The target is a DUF2780 domain-containing protein from Vibrio.

Target sequence: MSPQQATTGAGALLSFAQTQLSSRQKSELNSLIPGLSTLTGSGLLSSVENMESVKNAFASVGLDPALISQFAPVILNYLGTQGASSGLMSSLSSLWQ

Starting minibinder: MSIEERIDEILKKYRPYVREFYDRLKEIRKNNGGNSESAASALIRAFREVFGNVEDFSEEDYEIILLIFLILWRLSPDELEEWLEEIIEEE

Computed backbone of the complex, before any changes:
């Protein structure tokens, strides 16, 4: 996996989260990842409103969409170390299933 | 400039820090027998200890690089190590 693939995969999952989370949870997510807008600002990620769009973003950079299940725990682990609330962690876990 | 190009430039600029982090990464991998969850926490801690004092490192770039390193290490650890070796040896 290349750095470009890792960036796009993470960005796709985070973009999807931004479209689905409440304003409060979206604000928390943004505070926990200072580079969030850079990760989600790629032209490939402009409208990620469902898991199908996440899968399409993975495929577009040569990632197997099945890897979503492996990306999600890594991102959750990172957010946990940043002090993410249990509510946010639970919401993201459900969303990325 | 792409995120990937920016990361490459940062790593090359801070090559001695990359060398120190690479050594810690190999130690974490050896001691934990792989890329378990507890090893992931150790990697994050090592990254922050090595790169946390770099003066010109923007907070956004710092956190993006950490997340990308964590993903690569967890899913493609050999490829991450190869990339860092290339940065170290391109002097």
């Amino acid at each position: 996996m290349s750095p470009q693939q890792a960036t796009t995969g993470a960005g796709a999952l985070l973009s999807f989260a931004q479209t689905q989370l409440s304003s409060r949870q979206k604000s928390e997510l943004n505070s926990l990842i200072p580079g969030l807008s850079t990760l989600t600002g790629s032209g490939l990620l402009s409208s990620v409103e469902n898991m199908e769009s996440v899968k399409n973003a993975f495929a577009s950079v040569g990632l197997d969409p099945a890897l979503i299940s492996q990306f999600a725990p890594v991102i959750l682990n990172y957010l946990g170390t940043q002090g993410a609330s249990s509510g946010l962690m639970s919401s993201l876990s459900s969303l990325w299933q | 400039m792409s995120i990937e190009e920016r990361i490459d430039e940062i790593l090359k600029k801070y090559r001695p820090y990359v060398r120190e982090f690479y050594d810690r990464l190999k130690e974490i991998r050896k001691n934990n027998g792989g890329n378990s969850e507890s090893a992931a926490s150790a990697l994050i801690r090592a990254f922050r200890e090595v790169f946390g004092n770099v003066e010109d490192f923007s907070e956004e770039d710092y956190e993006i690089i950490l997340l990308i390193f964590l993903i690569l290490w967890r899913l493609s650890p050999d490829e991450l190590e190869e990339w860092l070796e290339e940065i170290i040896e391109e002097e």

All structures and effects on binding below are a model's predictions, presumably reasonable guesses, and none is measured.

## Candidate 1: Glu4Ala + Ile68Val

In the starting binder, the first current lead, Glu4 (helix 1) touches target Pro3 and Gln4, and Ile68 (helix 3) meets target Pro3, Ala6 and Thr7. The predicted affinity conferred by the pair roughly equals that of the lead, which stays. Ala4 keeps both neighbours, so the acid seems dispensable. Val68 reaches only Pro3.

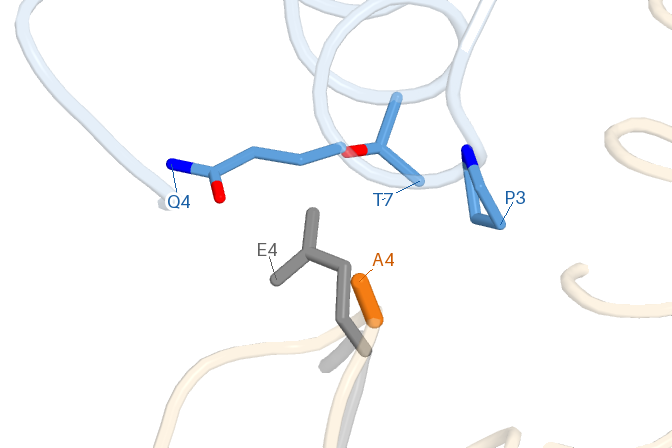
Glu4Ala beside target Pro3, Gln4 and Thr7, with the old side chain gray, the new one orange and target residues blue. Only one of the repeated predictions is pictured each time, with dashes for its possible hydrogen bonds; the text follows the consensus of the predictions, so the two can differ.

## Candidate 2: Arg48Gln + Ile71Phe

Binder Arg48 (helix 2) hydrogen-bonds to target Gln82, and Ile71 (helix 3) sits against target Ala6, Phe71 and Val74. The expected effect on affinity is strongly detrimental, and both mutations are dropped. Gln48 has no lasting partner. The new ring reaches target Ala10 and Ile75, but binder Leu70 and Leu72 lose contacts. Crowding by the ring, the missing hydrogen bond, or both may be responsible.

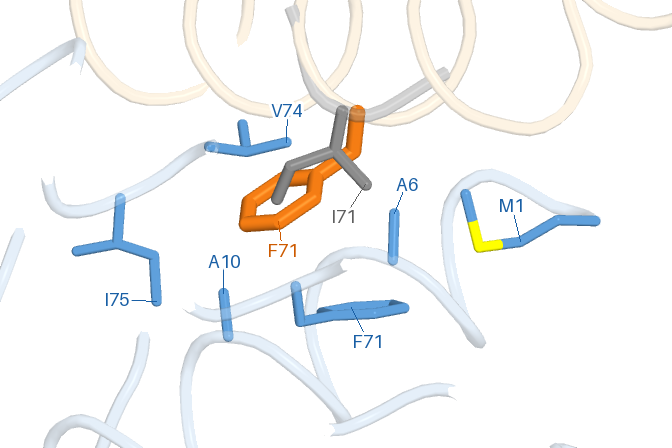
Ile71Phe among target Met1, Ala6, Ala10, Phe71, Val74 and Ile75.

## Candidate 3: Glu4Ala + Leu72Tyr

Binder Glu4 lies by target Pro3 and Gln4, while Leu72 (helix 3) covers target Met1, Pro3 and Ala6. The model predicts a better binder, and this becomes the current lead. Tyr72 keeps the leucine's partners, adds Ser2 and hydrogen-bonds to the Met1 backbone, while binder Ser76 loses its bond there. A ring with a polar tip plausibly suits this mix of nonpolar side chains and exposed backbone. Candidate 1 hints that Ala4 matters less, though neither mutation is tested alone.

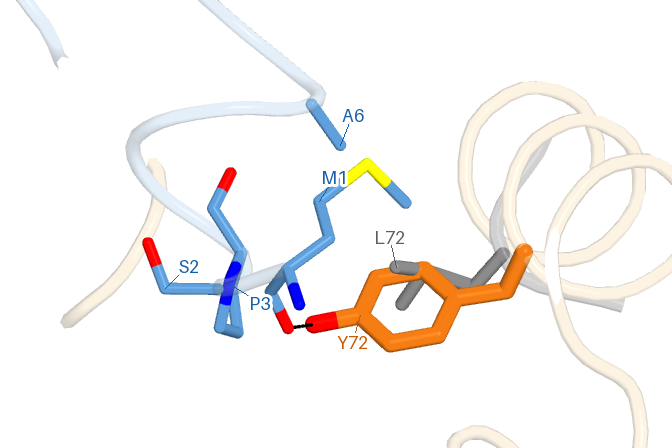
Leu72Tyr beside target Met1, Ser2, Pro3 and Ala6.

## Candidate 4: Leu66Val + Ile71Ser

On binder helix 3, Leu66 rests against target Tyr78, and Ile71 now touches target Met1, Phe71 and Val74. With these mutations installed, the binder is predicted to prove far inferior, so the lead stands. Val66 still reaches Tyr78, but Ser71 retains only Phe71. A small polar side chain probably leaves this hydrophobic patch underfilled, although Val66 may share the cost.

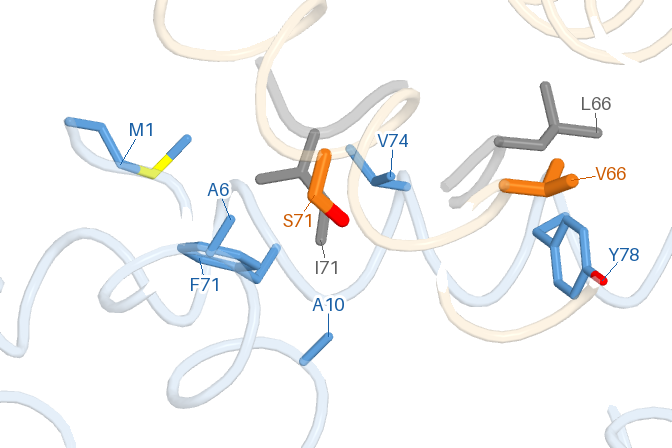
Ile71Ser and Leu66Val with target Met1, Ala6, Ala10, Phe71, Val74 and Tyr78.

## Candidate 5: Ile3Val + Glu63Ser

Binder Ile3 (helix 1) touches target Thr7 and Thr38. Glu63 (helix 3) contacts target Pro34 and Tyr78, hydrogen-bonding to the latter. Against the current lead, the pair is computed to bind more strongly, and it takes over.

Val3 keeps both threonines. Ser63 leaves Tyr78 for the target's loop, lying against Ile33 and Pro34 and hydrogen-bonding to the Gly35 backbone. Binder Tyr72 gains a bond to the target's Ser2 backbone, while Arg48 loses its bond to target Gln82. A short hydroxyl side chain may fit the loop well, but the credit belongs to the pair.

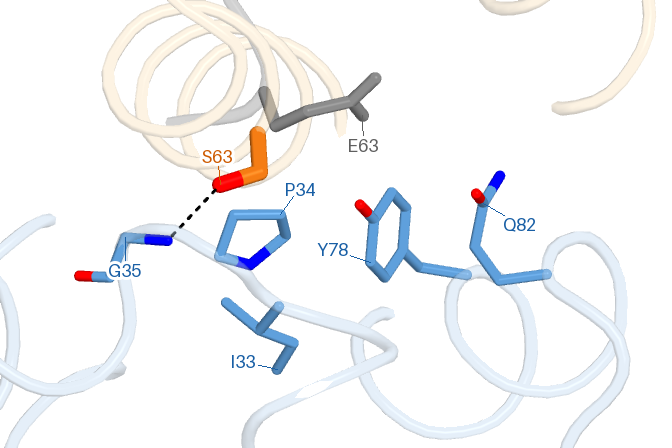
Glu63Ser with target Ile33, Pro34, Gly35, Tyr78 and Gln82.

## Candidate 6: Ser63His + Glu79Asp

Binder Ser63 holds the target's Ile33–Gly35 loop, and Glu79 (helix 4) hydrogen-bonds to the target's Met1 backbone. The modelled affinity about matches that of the lead, which is kept. His63 stays by Pro34 and bonds to target Tyr78 instead of Gly35, apparently a fair exchange. The shorter Asp79 still reaches Met1.

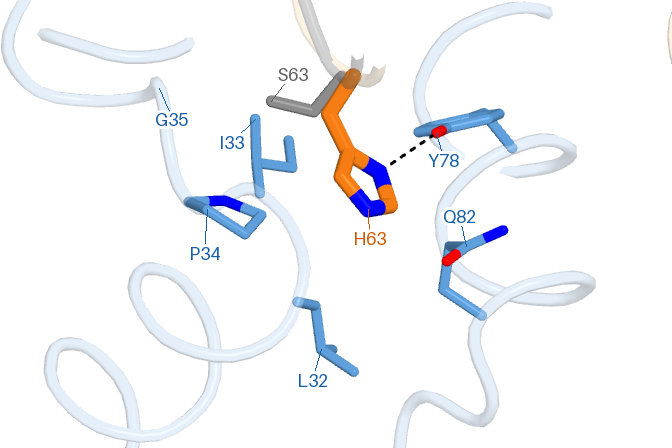
Ser63His near target Leu32, Ile33, Pro34, Gly35, Tyr78 and Gln82.

## Candidate 7: Ala40Gln + Trp83Tyr

Binder Ala40 (helix 2) only grazes target Asn77, while Trp83 (helix 4) lies against target Pro3. The predicted effect on affinity is detrimental, and neither mutation is retained. Gln40 merely brushes target Val74, Asn77 and Tyr78. Tyr83 keeps Pro3, but binder Tyr72 loses target Ala6 and its bond to Ser2. The smaller ring may support this corner less well.

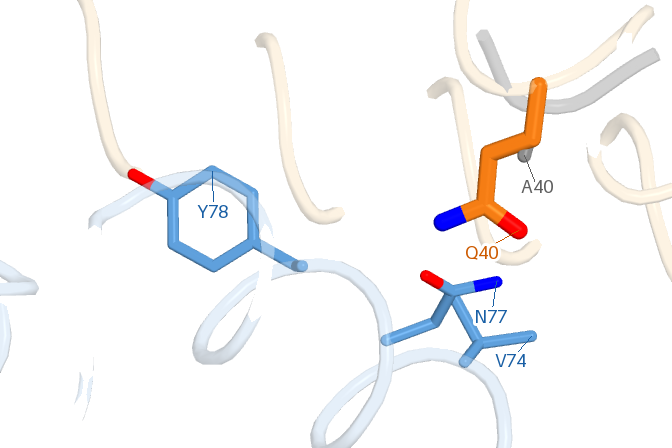
Ala40Gln near target Val74, Asn77 and Tyr78.

## Candidate 8: Glu60Asp + Ile64Val

On binder helix 3, Glu60 touches target Pro34 and Gly35, and Ile64 meets target Gly35, Thr38 and Leu39. No real change in binding is predicted, so the lead remains. Asp60 keeps its neighbours, and Val64 gives up only Thr38. Both positions seem to tolerate a shorter side chain of the same character.

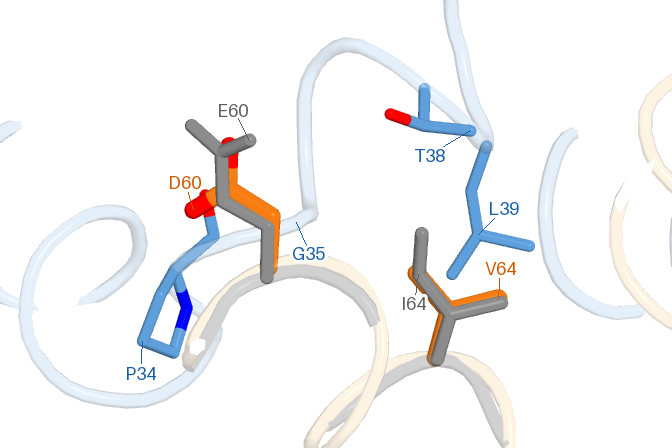
Ile64Val and Glu60Asp with target Pro34, Gly35, Thr38 and Leu39.

## Candidate 9: Ala4Asn + Ser63Gln

Binder Ala4 sits by target Pro3 and Gln4, and Ser63 bonds to the target's Gly35 backbone. With both replaced, the binder is expected to prove much inferior and is discarded. Asn4 hydrogen-bonds to target Thr7 and the Pro3 backbone. Gln63 touches Pro34 and bonds to target Tyr78, just as the tolerated His63 does. The contacts do not explain the drop, though burying polar groups can cost more than their new bonds return.

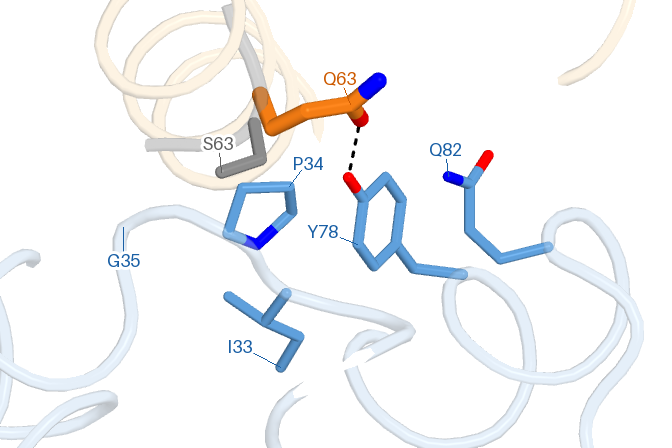
Ser63Gln with target Ile33, Pro34, Gly35, Tyr78 and Gln82.

## Candidate 10: Ala40Leu + Trp83Met

Binder Ala40 is at the fringe of target Asn77, and Trp83 covers target Pro3. Relative to the current lead, predicted binding is weaker, and the pair is set aside. Leu40 makes real contact with Asn77, but Met83 finds no consistent partner. Proline stacks well against aromatic rings, so losing the tryptophan is a plausible cause. As in candidate 7, however, position 40 also changes.

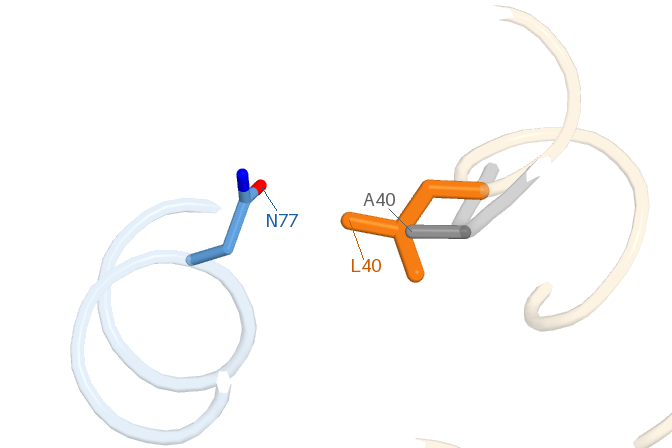
Ala40Leu beside target Asn77.

## Candidate 11: Leu70Phe + Glu79Asn

Binder Leu70 (helix 3) touches target Tyr78, and Glu79 bonds to the target's Met1 backbone. The affinity computed for the pair is about level with the lead's, so nothing carries forward. Phe70 spreads over target Val74, Asn77 and Tyr78, perhaps offset by contacts lost at binder Val3, Ile64 and Leu67. Asn79 keeps the Met1 bond, suggesting that it needs no charge.

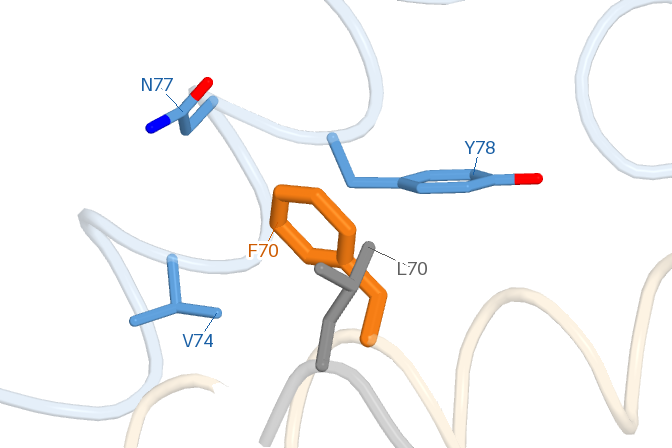
Leu70Phe against target Val74, Asn77 and Tyr78.

## Candidate 12: Ala40Tyr + Tyr72Trp

Binder Ala40 skims target Asn77. Tyr72 contacts target Met1, Pro3 and Ala6 and bonds to the Met1 and Ser2 backbones. The modelled effect on affinity is detrimental, leaving the lead in place. Tyr40 remains marginal. Trp72 keeps the Met1 bond but loses Ala6 and the Ser2 bond, and binder Ile71 slips off target Met1. The larger ring probably fits less neatly, though Tyr40 may contribute.

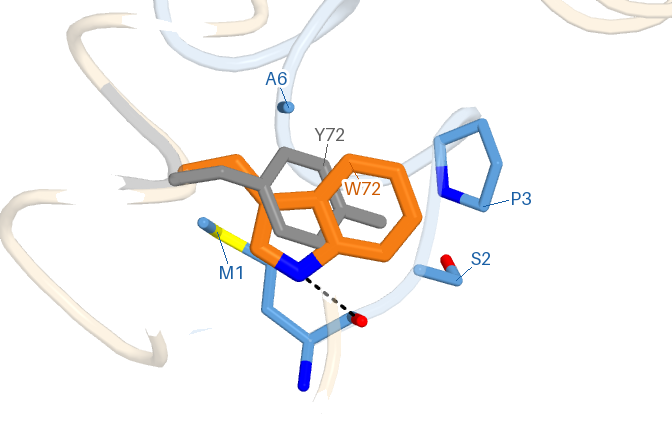
Tyr72Trp beside target Met1, Ser2, Pro3 and Ala6.

## Candidate 13: Arg6Tyr + Glu60Gly

Binder Arg6 (helix 1) leans on target Thr38, and Glu60 on target Pro34 and Gly35. The prediction is essentially unchanged binding, and the lead is retained. Tyr6 preserves the Thr38 contact. Gly60 hardly reaches the loop, and binder Ser63 loses Pro34, so the side chain at 60 appears to add little.

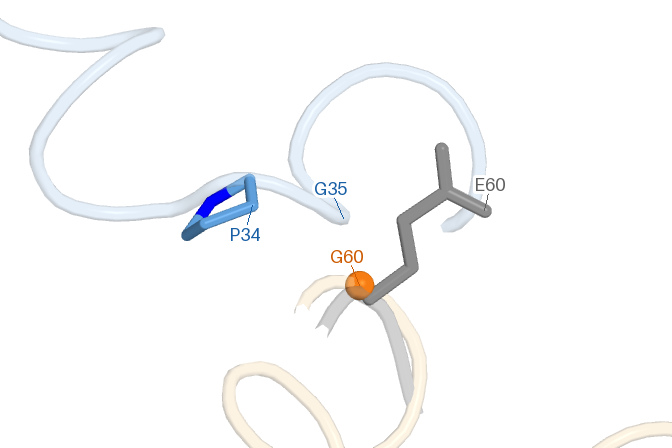
Glu60Gly near target Pro34 and Gly35.

## Candidate 14: Ser63Arg + Leu75Gln

Binder Ser63 sits on the target's Ile33–Gly35 loop, while Leu75 (helix 3) nestles among target Met1, Leu67, Gln70 and Phe71. With this pair installed, the binder is predicted to prove inferior and is not kept. Arg63 touches Pro34 and bonds to target Gln82 rather than Gly35. Gln75 retains only Met1. An amide is likely a poor match for this largely hydrophobic site, but Arg63 could also hurt.

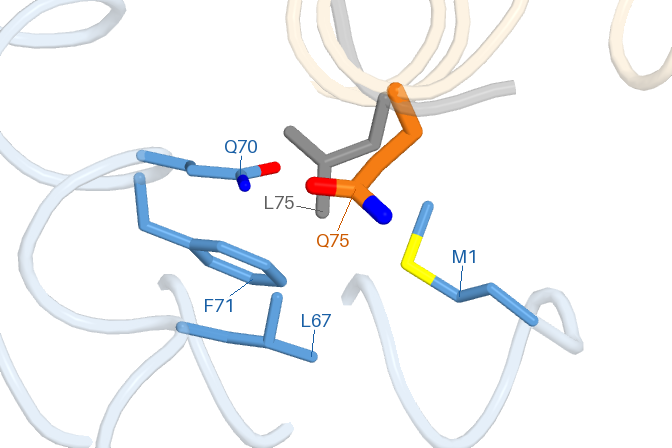
Leu75Gln with target Met1, Leu67, Gln70 and Phe71.

## Candidate 15: Ser2Asn + Ile44Glu

Binder Ser2, just before helix 1, scarcely meets target Gln4, and Ile44 (helix 2) touches target Thr81. Compared with the current lead, expected binding is about equivalent, so the lead holds. Asn2 makes no persistent contact, while Glu44 hydrogen-bonds to target Thr81 and Gln82. This polar edge seems to accept either nonpolar contact or hydrogen bonding.

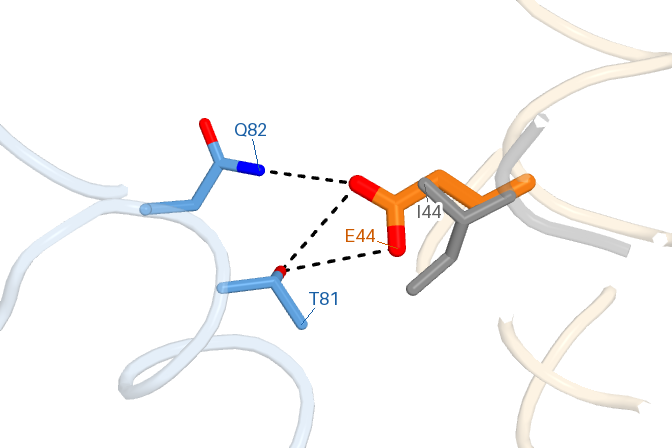
Ile44Glu beside target Thr81 and Gln82.

## Candidate 16: Ala40Pro + Ile64Val

Binder Ala40 lies just within reach of target Asn77, and Ile64 contacts target Gly35, Thr38 and Leu39. The predicted affinity is on a par with that of the lead, which continues. Pro40 stays peripheral, and Val64 keeps all the isoleucine's partners, again suggesting that the extra carbon is unnecessary.

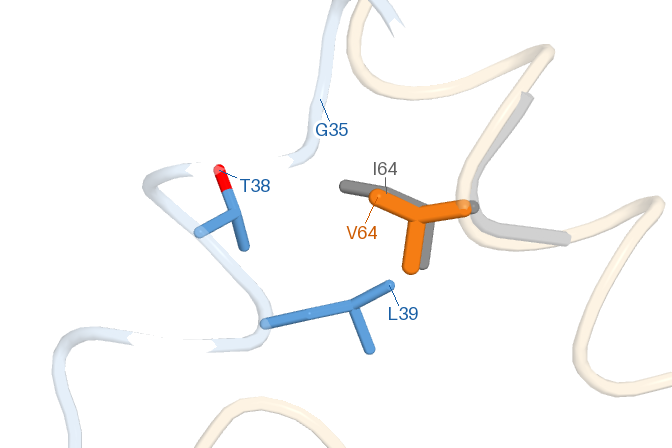
Ile64Val with target Gly35, Thr38 and Leu39.

## Candidate 17: Ser63Tyr + Leu67Asn

Binder Ser63 engages target Ile33, Pro34 and Gly35, and Leu67 (helix 3) rests on target Ile75 and Tyr78. The computed effect on affinity is severely detrimental, and both mutations are dropped. Tyr63 now lies against target Leu14, Ile33 and Leu39. Asn67 abandons the leucine's partners to bond with target Thr7, and binder Val3, Glu60 and Ile64 lose contacts. Added bulk and a lost hydrophobic anchor together probably shift the binder out of its seat.

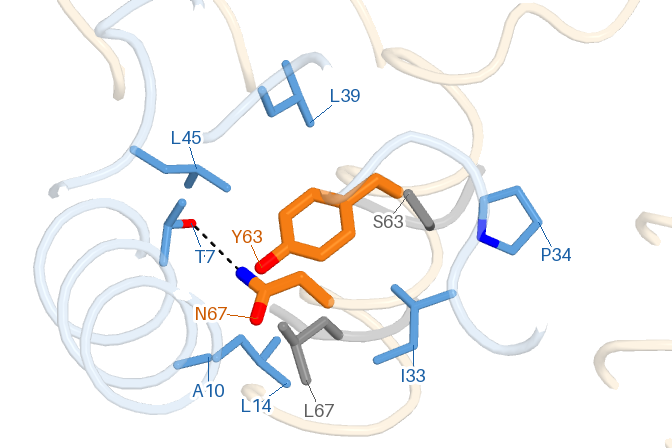
Ser63Tyr and Leu67Asn, with the old binder overlaid on the new pose, near target Thr7, Ala10, Leu14, Ile33, Pro34, Leu39 and Leu45.

## Candidate 18: Val3Met + Ile64Val

Binder Val3 touches target Thr7 and Thr38, and Ile64 touches target Gly35, Thr38 and Leu39. The model foresees no appreciable change in binding, so the lead stays. Met3 extends to Leu39, while Val64 lets go of Thr38. Position 3 appears to have room for nonpolar side chains of different lengths.

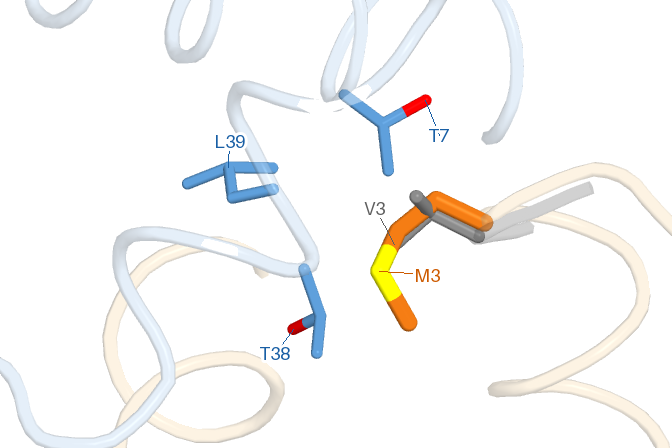
Val3Met with target Thr7, Thr38 and Leu39.

## Candidate 19: Ile64Leu + Leu75Phe

Binder Ile64 lies against target Gly35, Thr38 and Leu39, and Leu75 against target Met1, Leu67, Gln70 and Phe71. With these mutations in place, the binder is expected to prove inferior, and the lead is unchanged. Leu64 loses Gly35, and Phe75 loses target Leu67. Both remain hydrophobic, so shape is the likely problem, at either site or both.

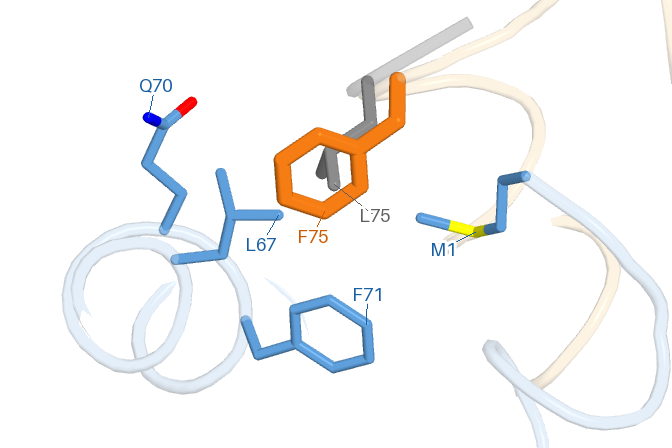
Leu75Phe with target Met1, Leu67, Gln70 and Phe71.

## What the target wants

The best design is candidate 5, carrying Ile3Val + Glu4Ala + Glu63Ser + Leu72Tyr. It is predicted to bind better than the starting design, with a confidently modelled interface.

Final sequence: MSVAERIDEILKKYRPYVREFYDRLKEIRKNNGGNSESAASALIRAFREVFGNVEDFSEEDYSIILLIFLIYWRLSPDELEEWLEEIIEEE

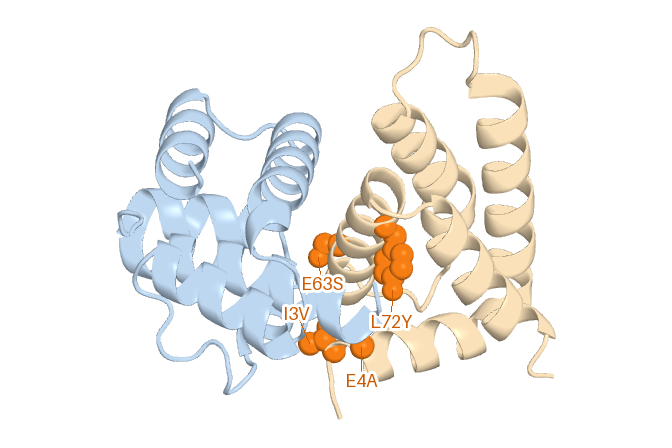
The whole final complex, with the target pale blue, the binder pale orange and side chains that differ from the start as orange spheres.

The predictions favor an interface carried by binder helix 3, with aliphatic side chains at its centre: Leu67 against target Ile75 and Tyr78, Ile71 against target Met1, Phe71 and Val74, and Leu75 against target Met1, Leu67, Gln70 and Phe71. Every candidate that makes one of these polar or aromatic fares worse. Mutations always come in pairs, so each single-position preference is an inference.

At the target's N-terminus, the predictions favor binder Tyr72 for combining ring contact with backbone hydrogen bonds, Trp83 over target Pro3, and alanine at 4. Glu, Asp or Asn can supply the hydrogen bond from 79. Near the target's Ile33–Gly35 loop, they favor serine or histidine at binder 63 and isoleucine or valine at 64. Valine or methionine suits position 3. Binder positions 6, 44, 60 and 70 tolerate the substitutions tried, while enlarging 40 brings no predicted gain.

Beyond disturbing the aliphatic centre, the changes to avoid are those found only in poorer candidates, notably Gln, Arg or Tyr at 63, Asn at 4, Leu at 64, Trp at 72 and a smaller residue at 83. New hydrogen bonds or wider contact alone do not reliably improve predicted binding.